An aromatic tyrosine on a β-strand lies at the heart of this binding site, with a run of strand backbone beside it and basic side chains around the edges. The target is a cupin 2 conserved barrel domain-containing protein from Chloroflexota, possibly a single domain of it. The structures and binding effects described here are computational predictions, and none comes from experiment.

Target sequence: MAVYQSENVRVVRWHGSQHPSLSNISRLMNKEGLTPYHAIYTPNKRQPAHSHGFKKTFYVVEGAVEIDLPDSNVGYPLRAGDRVEIPAYVRYSLIVGASGAKCLEAALRPSRTTR

Starting minibinder, 69 residues: QSDYELFVESLAKAVSALFKESQLPEVRESLEAFYKENREAILNGEDTGELADDFIDGLMKLAEEEEEQ

Backbone model:
């Protein structure tokens, strides 16, 4: 239910009684008009601050990550079922938990009307 | 289905959804090159999300340059 927003980065925690499985999250993303791809991150991986020319929607399926926004000095820990939306050109770093992470991710082309 | 197959199949679908049908032959060629260059990392599950981000960002930049011409 909690929604967090800084630099238009939007974090949504998993809620409801369903298990946040790979198939359940994939179906949810498809209903949202997204086409997800599978991604794996190794334990304790740390991506330094970077940005992309596309909007990213990122769900954790297994494990944990933290999304840090260095320009706002905030961090968002994510666990299985949690979602983050990161706009194009927003700088973030990714910190992967000690057990690694499996994620479902989707990219969208940026536009003035894509919100 | 293996993690390799899941990544390869899902990435192909995800990337194809980002481009016009006329662009898909070039997108498929780029995907093939990406898989060949990164075969071992993908087979071993080595931070495939980071590899995909770099690939997609590169494709998006090339598409933007073509649209400006």
């Amino acid at each position: 239910m909690a929604v967090y927003q800084s630099e238009n980065v939007r974090v949504v925690r998993w809620h409801g009684s369903q298990h946040p499985s790979l198939s359940n999250i994939s179906r949810l993303m498809n209903k949202e008009g997204l086409t997800p791809y599978h991604a794996i991150y190794t334990p304790n991986k740390r991506q330094p601050a970077h940005s992309h020319g596309f909007k990213k929607t990122f769900y954790v399926v297994e494990g944990a990550v933290e999304i840090d926004l260095p320009d706002s000095n905030v961090g968002y820990p994510l666990r299985a079922g949690d979602r983050v939306e990161i706009p194009a050109y927003v700088r973030y770093s990714l910190i992967v938990g000690a057990s690694g992470a499996k994620c479902l991710e989707a990219a969208l082309r940026p536009s003035r009307t894509t919100r | 289905q293996s993690d390799y197959e899941l990544f390869v199949e899902s990435l192909a679908k995800a990337v194809s959804a980002l481009f016009k049908e006329s662009q898909l032959p070039e997108v498929r060629e780029s995907l093939e090159a990406f898989y060949k260059e990164n075969r071992e990392a993908i087979l071993n599950g080595e931070d495939t999300g980071e590899l995909a981000d770099d690939f997609i960002d590169g494709l998006m930049k090339l598409a933007e340059e073509e649209e400006e011409q």

The binder's first and third helices flank the target's Tyr37, while the loop leading into the third helix runs along the target's Ile40 to Thr42. All mutations are in the binder. Each design is built on and compared with the current lead, initially the starting sequence.

## Design 1: Ala14Ser

Ala14, in the first helix, rests against the target's Thr35 and Tyr37. With serine there, the design ranks better and becomes the current lead. Ser14 keeps both contacts and hydrogen-bonds to the Thr35 backbone, although binder Asp53 loses its bond to Tyr37. A small side chain probably suits this close approach, but how much the new bond contributes is uncertain.

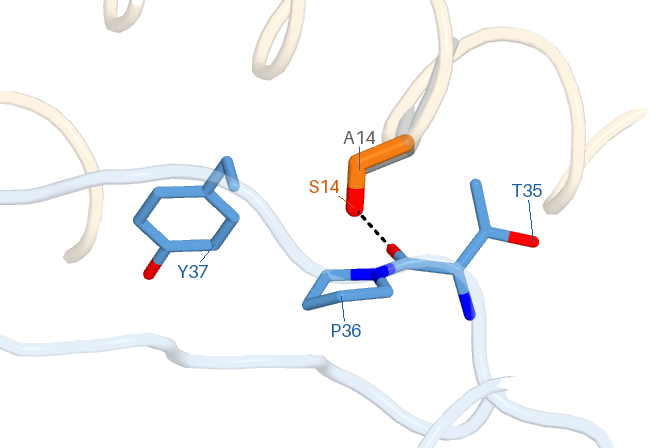
Ala14Ser beside target Thr35, Pro36 and Tyr37, with the old side chain gray, the new one orange and target residues blue. Each close-up shows one of several predicted models, with close polar atoms joined by dashes; the text goes by what most predictions agree on, which may be fewer bonds.

## Design 2: Leu18Phe

Further along that helix, Leu18 lies against the target's Ala107 and Arg109, and its backbone hydrogen-bonds to the arginine. The modelled interaction gets weaker with phenylalanine, so leucine stays. The ring also reaches target Leu108, but the hydrogen bond disappears. Its rigid bulk may shift the helix unfavorably.

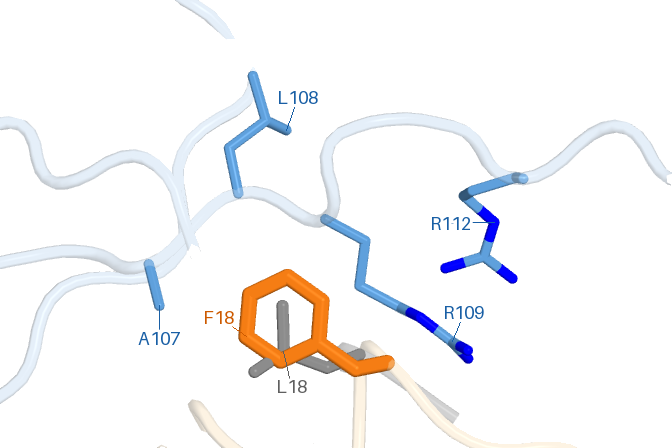
Leu18Phe with target Ala107, Leu108, Arg109 and Arg112.

## Design 3: Ser10Lys + Lys13Arg + Leu18Lys + Asp57Glu

Ser10 touches the target's Tyr37 and bonds to its His38 backbone, Lys13 meets its Thr35, and Leu18 its Ala107 and Arg109. In the third helix, Asp57 lies against target His52 and Phe54 and bonds to the Gly53 backbone. This combination ranks far worse and is dropped.

Lys10 trades its backbone partner for target Ser26, Arg13 only grazes the surface, Lys18 loses Arg109, and Glu57 retains just the Gly53 bond. Added positive charge near a basic site could contribute, though no mutation is isolated.

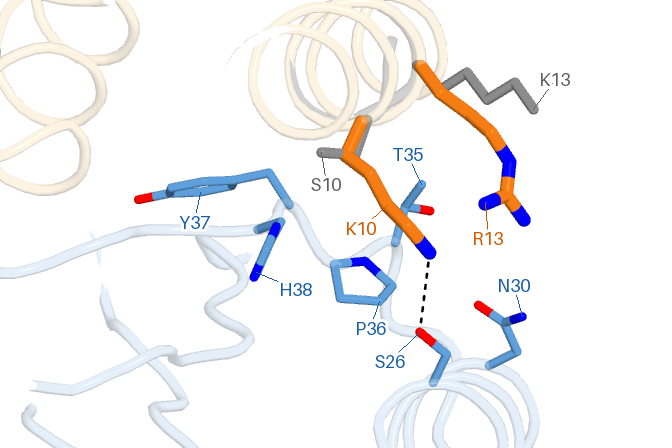
Ser10Lys + Lys13Arg with target Ser26, Asn30 and Thr35 through His38.

## Design 4: Phe19Ile + Gly49Phe + Asp53Ala + Glu67Tyr

Phe19 brushes the target's Arg109, and Gly49 sits loosely near its Ala39 to Tyr41 and Glu105. Asp53 and Glu67 form salt bridges with target Lys56 and Arg109, respectively. The modelled interaction becomes much weaker, and the current lead stands.

Phe49 gains packing against target Tyr41, Gln47, His50 and Tyr92, while Ile19 has no steady partner. Both salt bridges vanish, as do binder Asp47's bonds to target Thr42. These losses may outweigh the aromatic packing.

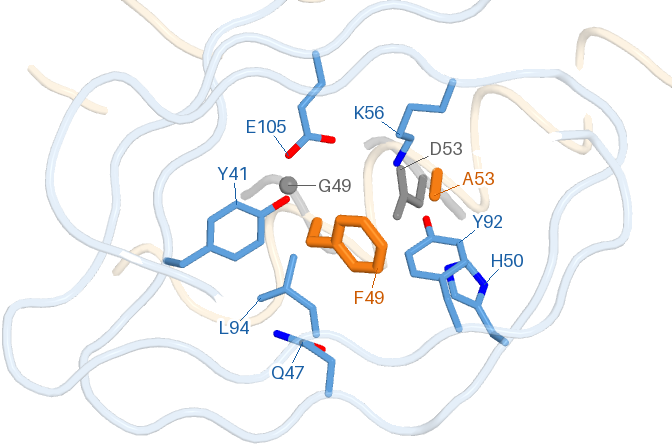
Gly49Phe + Asp53Ala among target Tyr41, Gln47, His50, Lys56, Tyr92 and Glu105.

## Design 5: Glu50His

Early in the third helix, Glu50 pairs with the target's Lys45 and leans on its Gln47. Histidine ranks worse and is not kept. It leaves both partners for the target's own His50, while binder Asp47 takes over the salt bridge. The ring seems a poor fit for the surface that the glutamate covered.

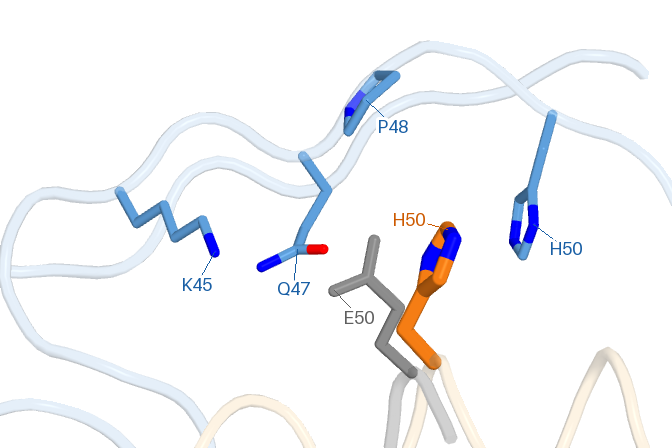
Glu50His with target Lys45, Gln47, Pro48 and His50.

## Design 6: Ser10Thr + Asp47Asn + Glu50Leu + Ala63Val

Ser10 contacts the target's Tyr37 and His38 backbone, and loop residue Asp47 bonds to its Thr42 and touches Lys45. Glu50 meets target Lys45 and Gln47, while Ala63 skims Arg109. The modelled interaction gets stronger, and all four mutations enter the current lead.

Thr10 preserves serine's contacts. Asn47 keeps those of the aspartate and restores a backbone-to-backbone bond with target Ile40 seen in the starting design. Leu50 gives up the salt bridge but lies across target Tyr41, Lys45 and Gln47, and Val63 has no lasting contact. Nonpolar packing and better backbone pairing are plausible explanations, but the credit cannot be divided.

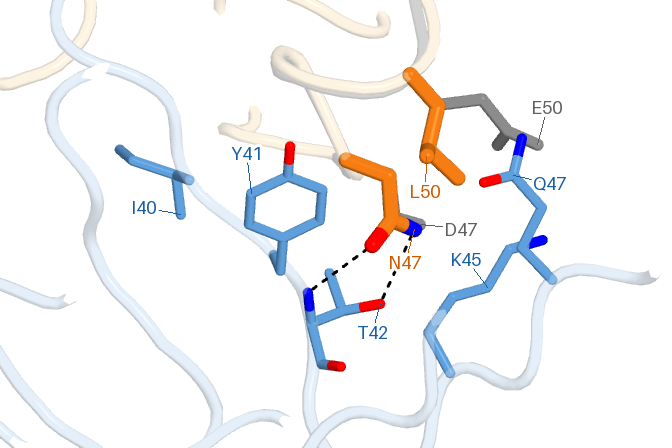
Asp47Asn + Glu50Leu against target Ile40, Tyr41, Thr42, Lys45 and Gln47.

## Design 7: Asp54Asn

Asp54, in the third helix, has no consistent target partner. The asparagine version ranks worse and is set aside. Asn54 only grazes target His50. Elsewhere, the loop gains bonds to target Thr42, while the first helix loses contacts, including binder Asp3's salt bridge to target Lys102. Local contacts do not explain the result.

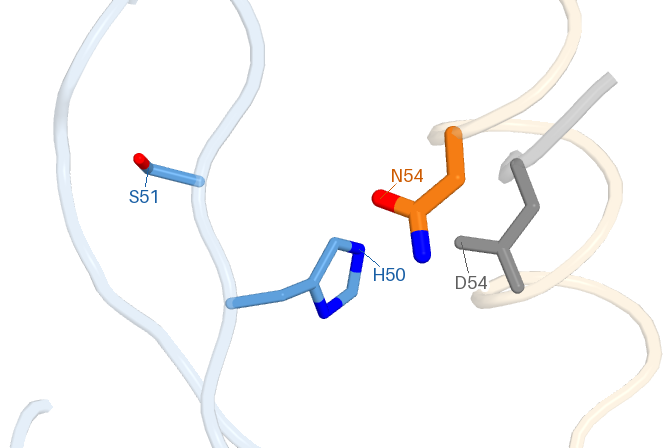
Asp54Asn near target His50 and Ser51.

## Design 8: Ser14Tyr

Ser14 sits against the target's Thr35 and Tyr37, bonded to the Thr35 backbone. Tyrosine weakens the modelled interaction, so serine remains. Tyr14 abandons Thr35 and extends to target Ala106 and Ala107, bonding to the latter's backbone, while binder Leu18 loses its contact with Ala107. The large ring probably crowds out its neighbor.

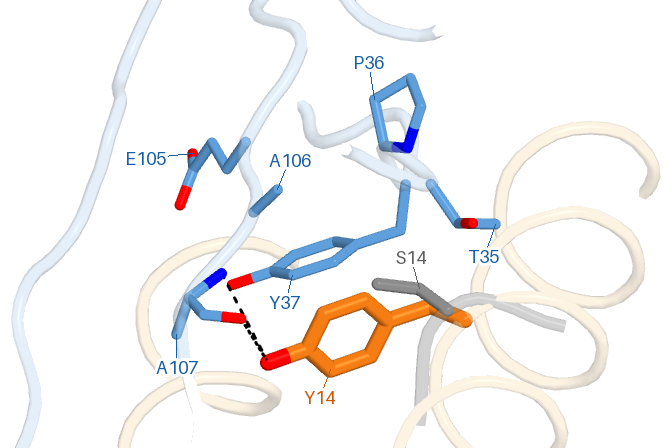
Ser14Tyr with target Thr35 through Tyr37 and Glu105 through Ala107.

## Design 9: Ser14Ala

This reversion removes the hydroxyl from Ser14, which bonds to the target's Thr35 backbone and adjoins its Tyr37. The design ranks about the same, and the current lead keeps serine. Ala14 still touches both residues without the bond. Despite the earlier gain from serine, small size appears more important than hydrogen bonding in this background.

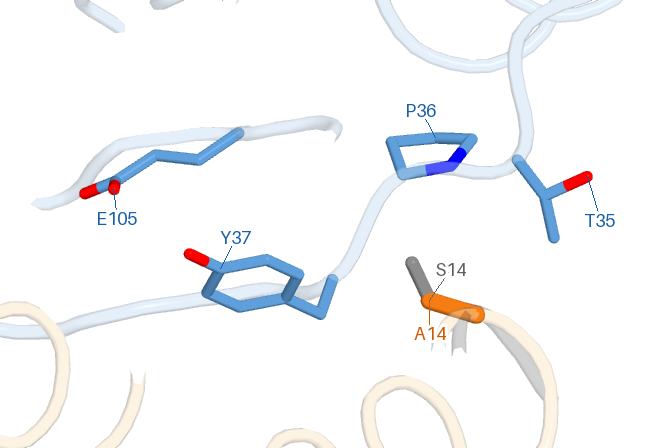
Ser14Ala with target Thr35, Pro36, Tyr37 and Glu105.

## Design 10: Leu11Arg

Leu11, in the first helix, presses on the target's Tyr37. With arginine, the modelled interaction is far weaker, and the mutation is discarded. Arg11 still touches the ring and bonds to the target's His38 backbone, but binder Thr10 loses its own bond there. Binder Asp3 also releases target Ile40 and Lys102. A long, charged side chain apparently unsettles the helix's fit.

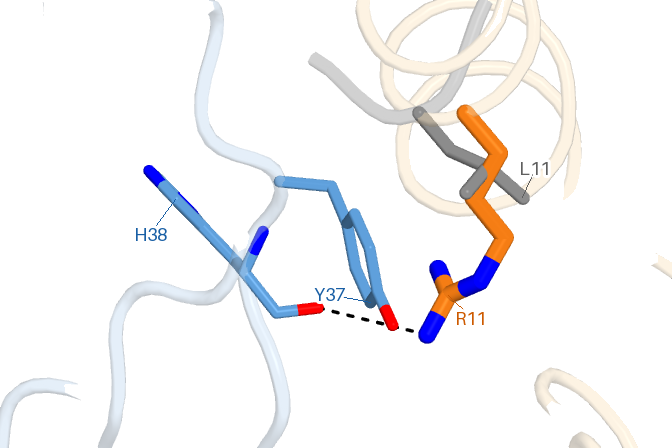
Leu11Arg against target Tyr37 and His38.

## Design 11: Leu6His

Near the binder's amino terminus, Leu6 covers the target's His38. This design ranks worse, leaving the current lead in place. His6 retains the contact, but binder Ala17 loses target Thr35, and binder Leu18 and Glu67 lose Arg109. A polar ring may cover His38 less well than leucine, though the distant changes have no clear cause.

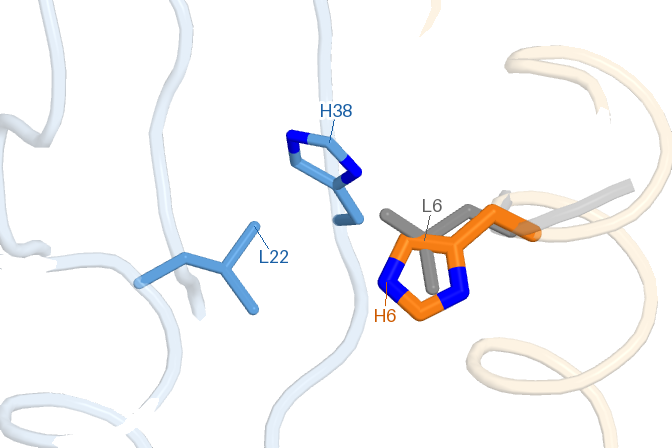
Leu6His with target Leu22 and His38.

## Design 12: Thr48Tyr

Thr48 begins the third helix and bonds to the target's Ile40 backbone through both its side chain and its backbone. Tyrosine ranks far worse and goes no further. It lies against target Ala39 and Ile40, but those bonds are gone, along with binder Asn47's bond to Ile40. The bulky ring likely prevents the close approach that backbone pairing requires.

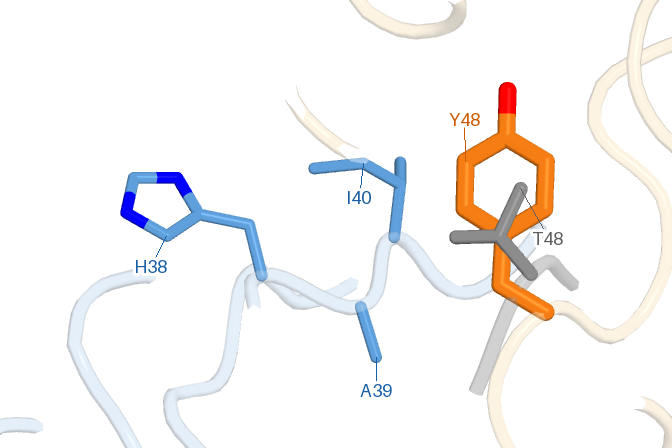
Thr48Tyr along target His38, Ala39 and Ile40.

## Design 13: Glu46Pro + Leu50Ile + Glu64Val + Glu67Lys

Loop residue Glu46 lightly touches the target's Ile40 and Thr42, and Leu50 covers its Tyr41, Lys45 and Gln47. Glu64 and Glu67 both pair with target Arg109. The modelled interaction weakens sharply, and none of the mutations is retained.

Ile50 keeps leucine's partners and Pro46 stays peripheral, but the salt bridges to Arg109 disappear, as does binder Asn47's bond to Ile40. Lost charge pairing and a proline-constrained loop could both contribute.

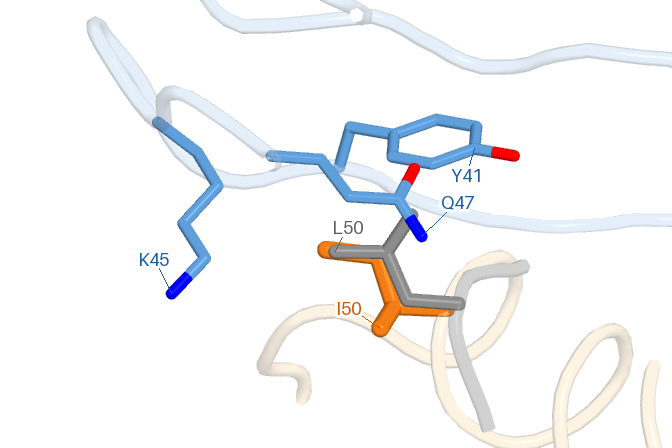
Leu50Ile against target Tyr41, Lys45 and Gln47.

## Design 14: Phe7Ile + Gln23Arg + Gly45His + Asp57Asn

Three of these residues make only glancing contact: Phe7 with the target's Tyr37 and His38, Gln23 with its Arg109, and Gly45 with its Ile40 and Thr42. Asp57 engages target His52, Gly53 and Phe54. The design ranks much worse and is rejected.

Ile7 and His45 now meet Ile40, Arg23 finds no steady partner, and Asn57 keeps the aspartate's contacts. Binder Asp3's salt bridge to target Lys102 breaks, but the contacts hardly account for so large a decline.

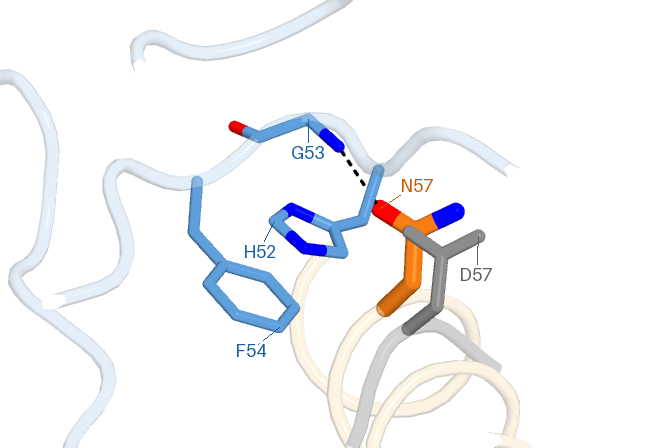
Asp57Asn with target His52, Gly53 and Phe54.

## Design 15: Leu11Phe + Thr48Met + Asp57Asn + Glu67Gln

Leu11 touches the target's Tyr37, Thr48 bonds to its Ile40, Asp57 meets its His52 to Phe54 loop, and Glu67 pairs with its Arg109. The modelled interaction gets weaker, so the current lead carries on.

Phe11 stays on Tyr37, Asn57 loses Phe54, and Gln67 lets go of Arg109. Met48 touches target Ala39 and Ile40 but, like tyrosine, loses the backbone pairing for itself and binder Asn47. That recurring loss is a plausible contributor, although the other mutations may matter too.

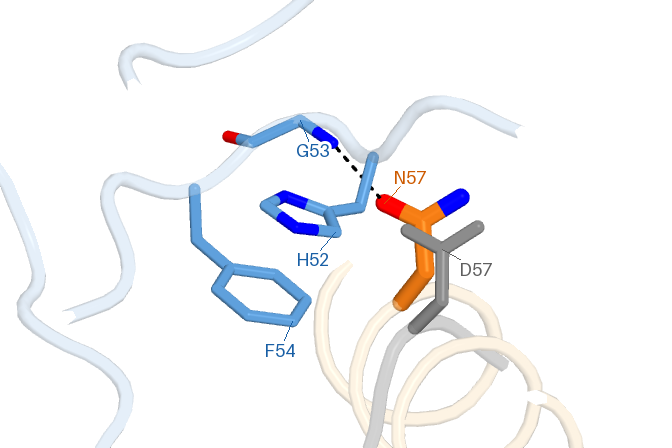
Asp57Asn beside target His52, Gly53 and Phe54.

## Design 16: Gln23Asn

Gln23, in the second helix, just reaches the target's Arg109. Shortening it to asparagine leaves the ranking essentially unchanged, and glutamine is kept. Asn23 has no steady target contact, suggesting that the original one contributes little.

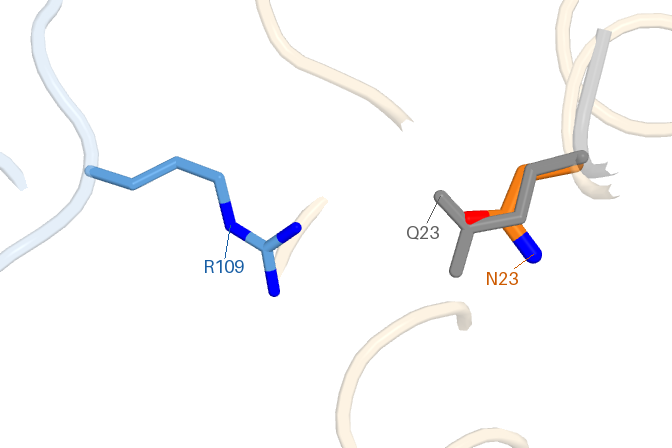
Gln23Asn near target Arg109.

## The overall best design

Design 6 is the overall best. It carries Ser10Thr + Ala14Ser + Asp47Asn + Glu50Leu + Ala63Val, ranks better than the start, and has a confidently predicted interface.

Final sequence: QSDYELFVETLAKSVSALFKESQLPEVRESLEAFYKENREAILNGENTGLLADDFIDGLMKLVEEEEEQ

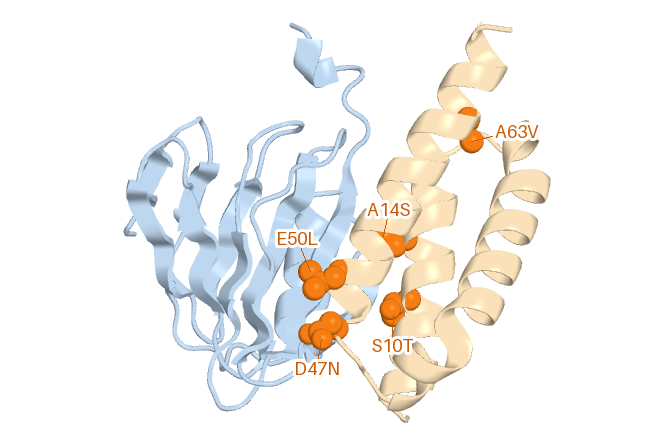
The final complex, with the target pale blue, the binder pale orange and side chains that differ from the start as orange spheres.

## What the target wants

Along the target's Thr35 to His38 stretch, the predictions favor leucine at binder positions 6 and 11, a small hydroxyl side chain at 10, and serine or alanine at 14. Binder Ala52 and Ile56 enclose target Tyr37 from the third helix, and Leu18 suits the patch at target Ala107 and Arg109.

At target Ile40 to Thr42, they favor close backbone pairing through binder Asn47 and Thr48. Leucine at binder position 50 appears to suit the adjoining Tyr41, Lys45 and Gln47, though it and Asn47 were only introduced as part of a group.

Around the edges, the favored design keeps acidic binder residues facing basic target residues: Asp3 with Lys102, Asp53 with Lys56, and Glu64 and Glu67 with Arg109. Binder Asp57 and Met60 cover target Phe54. These contacts were not tested individually.

The predictions disfavor large rings at binder positions 14, 18 and 48, arginine at 11, histidine at 6 or 50, and asparagine at 54. Above all, they argue against gaining side-chain contacts at the expense of the backbone pairing with the target's Ile40.